Biochemist: The target is a cyclic diguanosine monophosphate-binding protein from Thiohalophilus, and the binder is a 116-residue nanobody, with each chain numbered sequentially.

Target: MTGSFERRHFTRIPFDGEVQLIDPADHRQWQTDILDISLRGALVQRPANWPANITRVLILQLRLSDAVHPAFEVRITHDEADRLGLHFEQMDLDSASHLHRLLELNLGDPALLERELAELLESD

Starting nanobody: QLQLVESGGGLVQAGGSMRLSCAASGSISNYNMGWHRQAPGKQRELVAAIIVKFIHYDDSVKGRFTISRDNTKNTVYLQMNSLKVEDTAVYYCARYDESLPGVGYWGQGTQVTVSS

A model of the two together, with the target as the first chain:
Amino acid sequence: MTGSFERRHFTRIPFDGEVQLIDPADHRQWQTDILDISLRGALVQRPANWPANITRVLILQLRLSDAVHPAFEVRITHDEADRLGLHFEQMDLDSASHLHRLLELNLGDPALLERELAELLESD
Amino acid sequence: QLQLVESGGGLVQAGGSMRLSCAASGSISNYNMGWHRQAPGKQRELVAAIIVKFIHYDDSVKGRFTISRDNTKNTVYLQMNSLKVEDTAVYYCARYDESLPGVGYWGQGTQVTVSS
Repeated sequence: MTGSFERRHFTRIPFDGEVQLIDPADHRQWQTDILDISLRGALVQRPANWPANITRVLILQLRLSDAVHPAFEVRITHDEADRLGLHFEQMDLDSASHLHRLLELNLGDPALLERELAELLESD
Repeated sequence: QLQLVESGGGLVQAGGSMRLSCAASGSISNYNMGWHRQAPGKQRELVAAIIVKFIHYDDSVKGRFTISRDNTKNTVYLQMNSLKVEDTAVYYCARYDESLPGVGYWGQGTQVTVSS
């Protein structure tokens, strides 16, 4: 193990897009921007009015196009002044397919994606 | 102006079942929807919601209640099984707002009374 092992070892793809975070328990919603995405999670800009210490599952909805809006149940894994780290807890099949396709198109390395998919399945 | 009309409430014995319906006067296809309830002397609280493709239940009803929707009929349902006296409340249908804050439209409510 190198001394520089990172928490997110899945390849992150820079991605600029609009996202919405939704708290289903009290219906609060935040518009923000995604900064990067991987098979296991996403990094988003911290919303300006973000309350401290949210530990419950939220919904992340991504706008890939006018017709394609995948959605994920997420937990906050990292909360900094300007960004939130999010871990994907659950997604439906359609959302998983869109995520996989997004990563295929942006990684340009199918063998790397296959290795990361296998790694993801073992760690679950 | 969207209207939400709940139906199906009434009196039911504990342990029984009841199905609520919420008919919308317009499309609900692209909107998050939910059921809330208000017991006497308490604040209105979430019962169940469909947020995007995810379903969320309050812990007190999980495993007993099922929310569903039929977008072709602009209708949301709440199937309530194994009813308890504590489930006695006015039940409200909600369509959640696309912008802040929360609920954009409420129904007028339907009374559910669970007798022991």

What is the site like?

Structural biologist: It consists mostly of strands and loops, with a little helix. All structures here are predicted, and each verdict on binding is computed from them rather than measured. Every mutant is compared with its parent, the best design so far. The starting nanobody has no reliable pose on the target.

Biochemist: What does Glu98Asp/Ser99Ala do in the nanobody's CDR3?

Structural biologist: It underperforms the parent in silico. One mutation shortens an acidic side chain and the other removes a hydroxyl, but neither design is placed well enough for contacts to explain the loss.

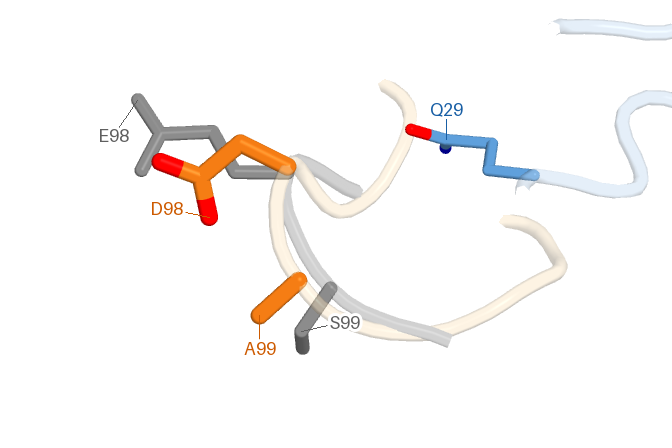
Glu98Asp/Ser99Ala is shown with target Gln29, with old side chains gray, new ones orange and target residues blue. The close-ups each come from a single predicted structure, whose polar contacts are dashed; the text counts only contacts that most of the models share.

Biochemist: And Gly102Tyr, in the same loop?

Structural biologist: Predicted binding is weaker. Glycine allows backbone shapes that tyrosine disfavors, which might matter, though the pose remains uncertain.

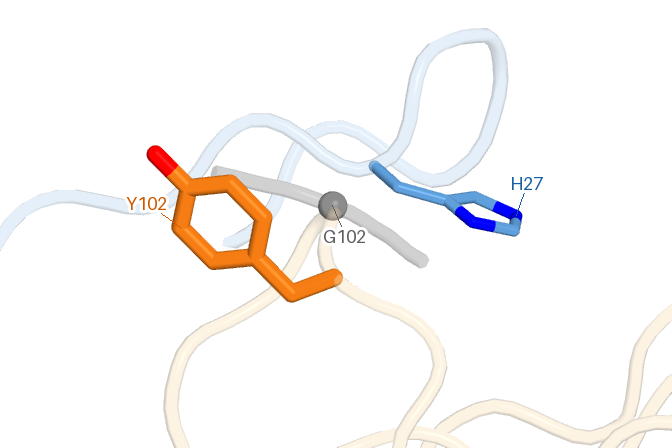
Gly102Tyr is shown with target His27.

Biochemist: What about Phe54Arg/Glu98Tyr, spanning CDR2 and CDR3?

Structural biologist: The pair is predicted to be deleterious. It adds a positive charge and removes a negative one, but I can't assign the loss to either.

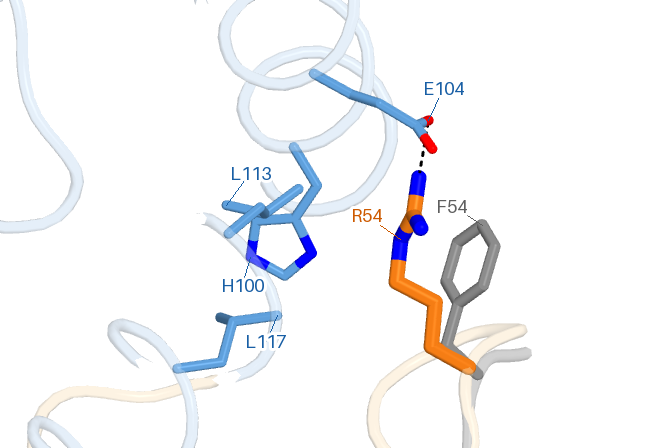
Phe54Arg is shown with target His100, Glu104, Leu113 and Leu117, with the parent laid onto the mutant's pose.

Biochemist: How does Val52Ser/Gly102His fare?

Structural biologist: It underperforms in silico. CDR2 trades a small hydrophobic group for a hydroxyl and CDR3 loses a flexible glycine, with no dependable contacts to interpret.

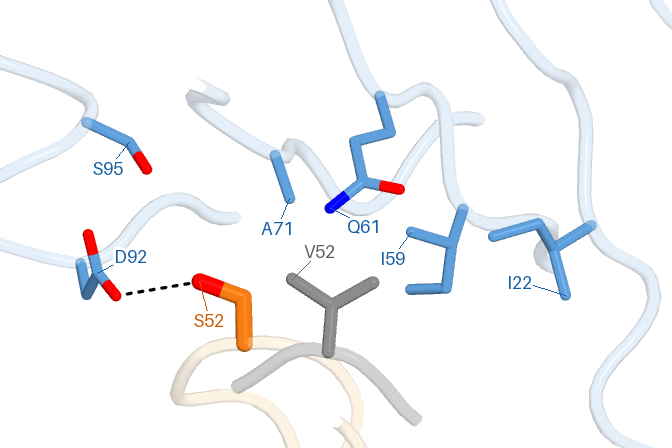
Val52Ser is shown with target Ile22, Ile59, Gln61, Ala71, Asp92 and Ser95.

Biochemist: And Lys53Arg/Tyr96Ser?

Structural biologist: That is predicted to diminish binding. CDR2 keeps its positive charge while CDR3 loses an aromatic ring. The latter is chemically more drastic, but this mutant doesn't separate them.

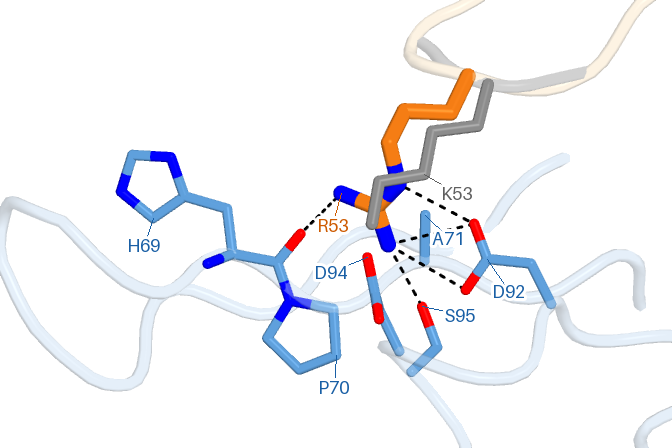
Lys53Arg is shown with target His69, Pro70, Ala71, Asp92, Asp94 and Ser95.

Biochemist: What does Phe54Lys do?

Structural biologist: Predicted binding is weaker. A flexible, charged chain replaces a hydrophobic ring, so the position may prefer something nonpolar, although the docking is unresolved.

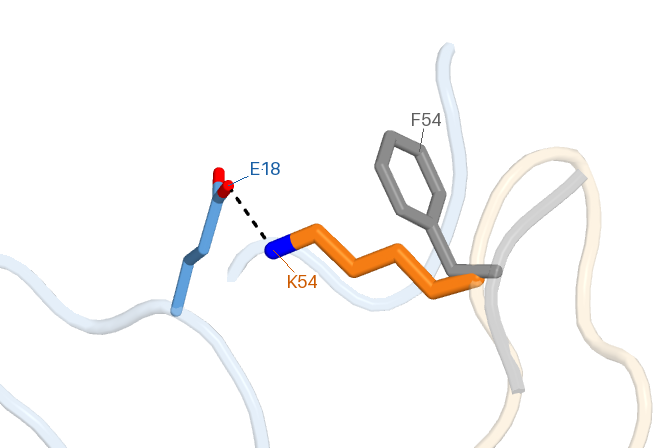
Phe54Lys is shown with target Glu18, with the parent laid onto the mutant's pose.

Biochemist: What about Lys53Gly/His56Tyr, both in CDR2?

Structural biologist: This mutant underperforms in silico. It removes a charged side chain and enlarges a ring, and it still has no settled position on the target.

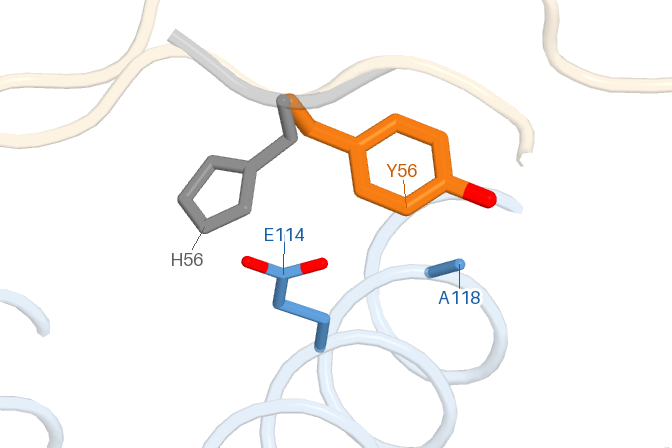
His56Tyr is shown with target Glu114 and Ala118, with the parent laid onto the mutant's pose.

Biochemist: And His56Tyr alone?

Structural biologist: It is predicted to be neutral, so the parent stays. That points to Lys53Gly as the source of the preceding loss, at least alongside Tyr56, though no trustworthy pose shows why.

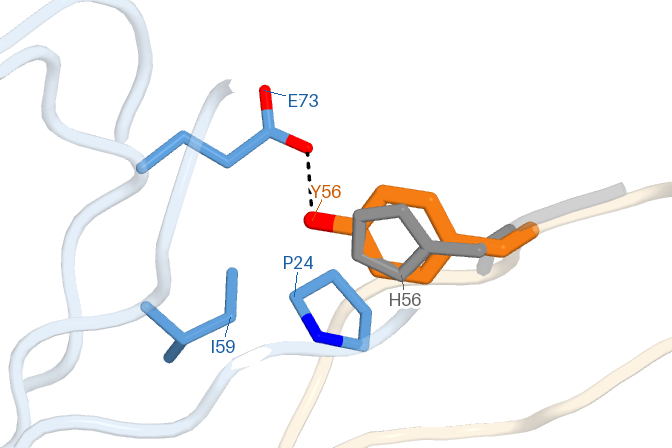
His56Tyr is shown with target Pro24, Ile59 and Glu73.

Biochemist: How about Lys53Arg/Gly102Leu?

Structural biologist: The combination is predicted to be deleterious, again without a reliable pose. Tyrosine, histidine and leucine at nanobody position 102 all appear in losing mutants, suggesting that bulk is unwelcome there, but only tyrosine is tested alone.

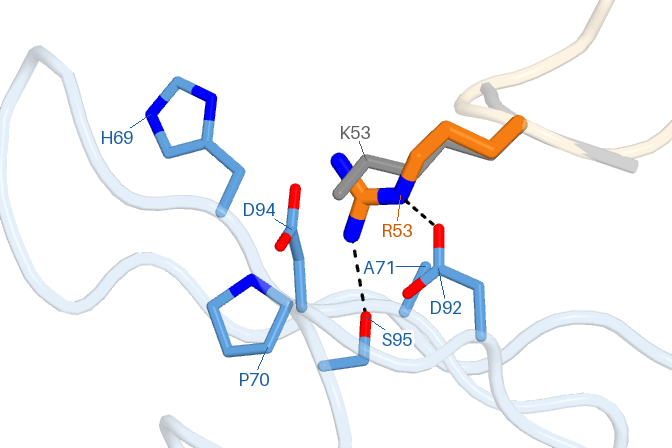
Lys53Arg is shown with target His69, Pro70, Ala71, Asp92, Asp94 and Ser95.

Biochemist: What happens with Phe54Glu?

Structural biologist: It is predicted to diminish binding. The contacts are uncertain, but both signs of charge now fare worse than phenylalanine, which suggests that losing hydrophobic character is the problem.

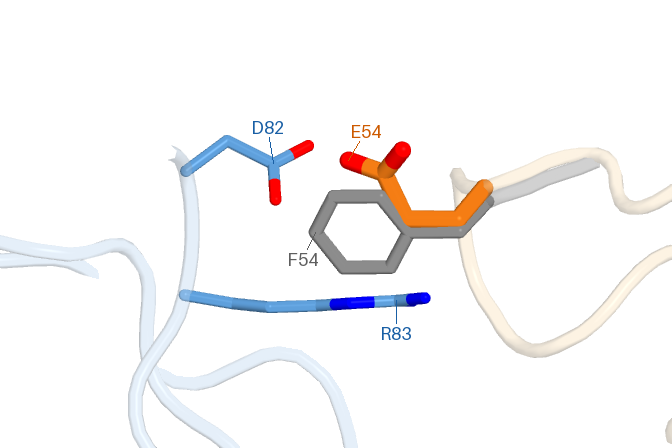
Phe54Glu is shown with target Asp82 and Arg83, with the parent laid onto the mutant's pose.

Biochemist: And Ile51Leu/Asp97Asn?

Structural biologist: Predicted binding is weaker, so the starting nanobody remains the parent. The mutations move a side-chain branch in CDR2 and neutralize an acid in CDR3, and the model is too uncertain to explain their cost.

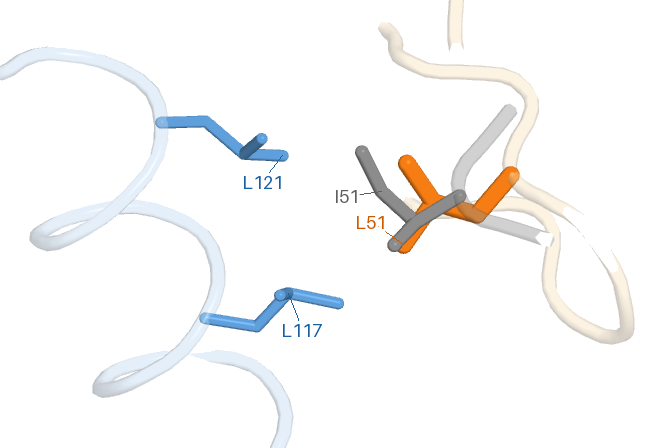
Ile51Leu is shown with target Leu117 and Leu121, with the parent laid onto the mutant's pose.

Biochemist: What about Phe54Leu/Ile55Gly, in CDR2?

Structural biologist: It outperforms the parent in silico by a wide margin, and both mutations are carried forward. Where the pose was unresolved, it is now well defined. Nanobody Leu54 rests against target Ile59, Ala71, Phe72 and Glu73 on the strands, and Met91 in a loop. Nanobody Gly55 only grazes target Glu73.

That patch is largely hydrophobic, and leucine may fit it better than a broad, rigid phenyl ring. Glycine could also help by removing bulk or letting the loop turn. Because the mutations arrive together, neither can take the credit alone.

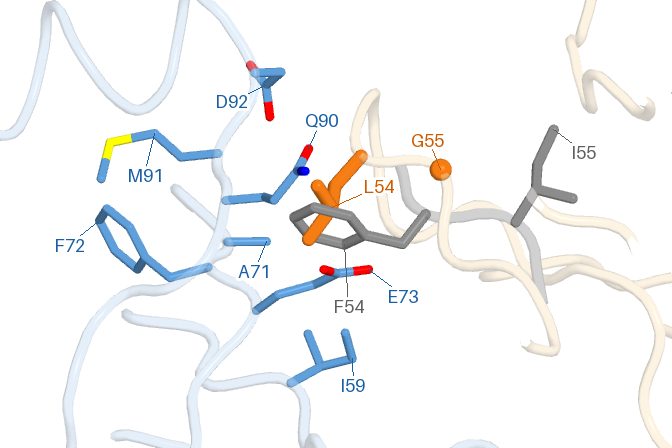
Phe54Leu/Ile55Gly is shown with target Ile59, Ala71, Phe72, Glu73, Gln90, Met91 and Asp92.

Biochemist: On that parent, what does Leu54Lys/His56Tyr do?

Structural biologist: Predicted binding is far weaker, and the pose becomes unreliable. In the parent, Leu54 covers the hydrophobic patch, while His56 lies against target Pro24, Val57 and Ile59 and hydrogen-bonds to target Glu73.

Burying lysine's charge on that patch would probably be costly, even with Glu73 nearby, and tyrosine may not reproduce histidine's hydrogen bond. His56Tyr is neutral in the starting nanobody, but that design has no defined interface, so either mutation could contribute here.

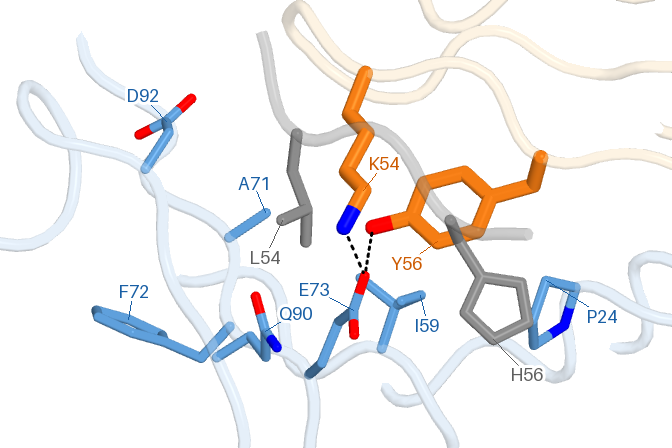
Leu54Lys/His56Tyr is shown with target Pro24, Ile59, Ala71, Phe72, Glu73, Gln90 and Asp92.

Biochemist: How does Lys53Tyr fare?

Structural biologist: It is predicted to be strongly deleterious and is not kept. The parent's Lys53 contacts target Asp92 and forms a salt bridge with target Asp94, in a helix, whereas the mutant can't be placed with confidence. Tyrosine offers those acids no positive charge, so the lost pairing is a likely cause, perhaps along with the ring's bulk.

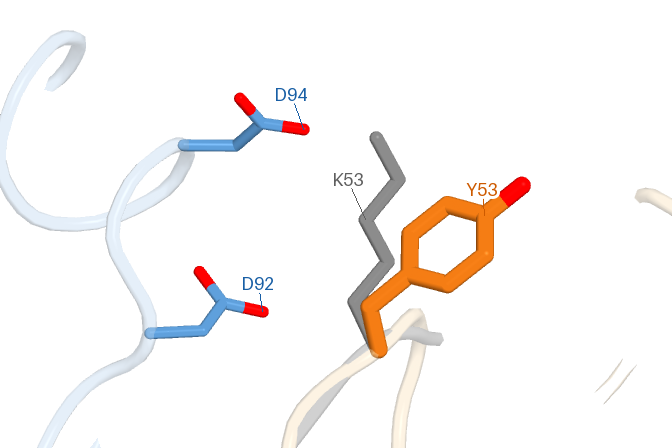
Lys53Tyr is shown with target Asp92 and Asp94.

Biochemist: What about Pro101Asn, in CDR3?

Structural biologist: It is predicted to boost binding greatly, and this mutant becomes the parent. Proline only brushes target His27 and Arg28. Asparagine sits against Arg28 and hydrogen-bonds to the backbone of target Gln29, while nanobody Glu98 gains a contact with Gln29 too.

Asparagine's amide can both donate and accept hydrogen bonds, which suits the exposed backbone of a strand. Removing proline's ring may also free CDR3 to settle against this polar stretch.

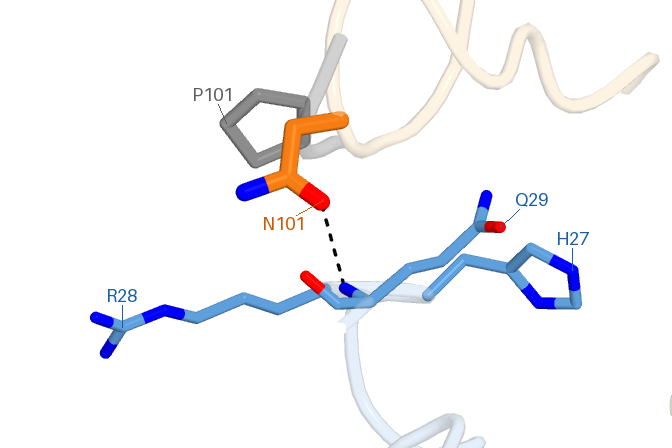
Pro101Asn is shown with target His27, Arg28 and Gln29.

Biochemist: And Tyr96Leu, in the same loop?

Structural biologist: It underperforms badly in silico, so tyrosine stays. The parent's Tyr96 leans on target His27, and with leucine the nanobody no longer has a dependable pose. A flat aromatic ring may suit histidine better than a branched chain does, or it may support the shape of CDR3.

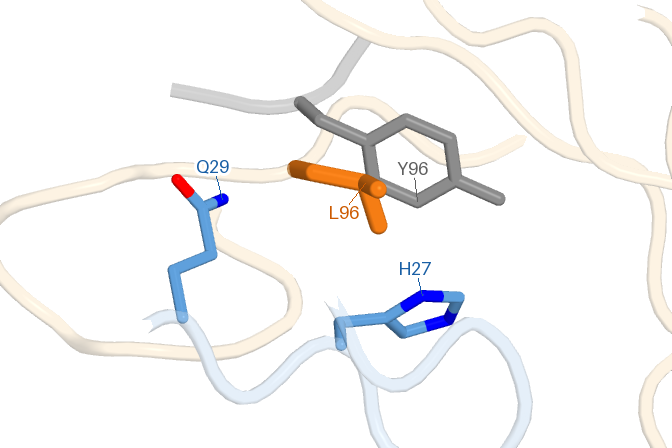
Tyr96Leu is shown with target His27 and Gln29.

Biochemist: Which design ranks best overall?

Structural biologist: The one carrying Phe54Leu/Ile55Gly/Pro101Asn. Its predicted binding is far stronger than the starting nanobody's, and its interface is modelled with confidence.

Its sequence is: QLQLVESGGGLVQAGGSMRLSCAASGSISNYNMGWHRQAPGKQRELVAAIIVKLGHYDDSVKGRFTISRDNTKNTVYLQMNSLKVEDTAVYYCARYDESLNGVGYWGQGTQVTVSS

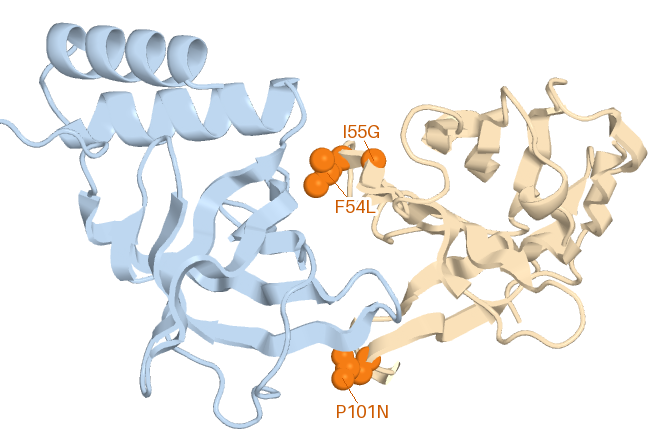
The whole complex is shown with the target pale blue, the nanobody pale orange and the side chains that differ from the start as orange spheres.

Biochemist: So what does this target want from a binder?

Structural biologist: The predictions favor a CDR2 with a hydrophobic center and polar flanks. Leu54, accompanied by Gly55, covers the target patch around Ile59, Phe72 and Met91, and nanobody Ile51 also touches Ile59. On either side, the positive Lys53 pairs with target Asp94, and His56 hydrogen-bonds to target Glu73.

In CDR3, they favor an aromatic Tyr96 against target His27, a small amide at Asn101 for the backbone of target Gln29, and Glu98, which hydrogen-bonds to target Gln31. Asn32 in CDR1 also hydrogen-bonds to target His27, and framework Leu46 meets target Pro24 and Ala25, though no mutant tests either.

They argue against charge at nanobody position 54, tyrosine or glycine at 53, and leucine in place of the ring at 96. More tentatively, since the evidence comes from uncertain poses, they also disfavor bulk at 102.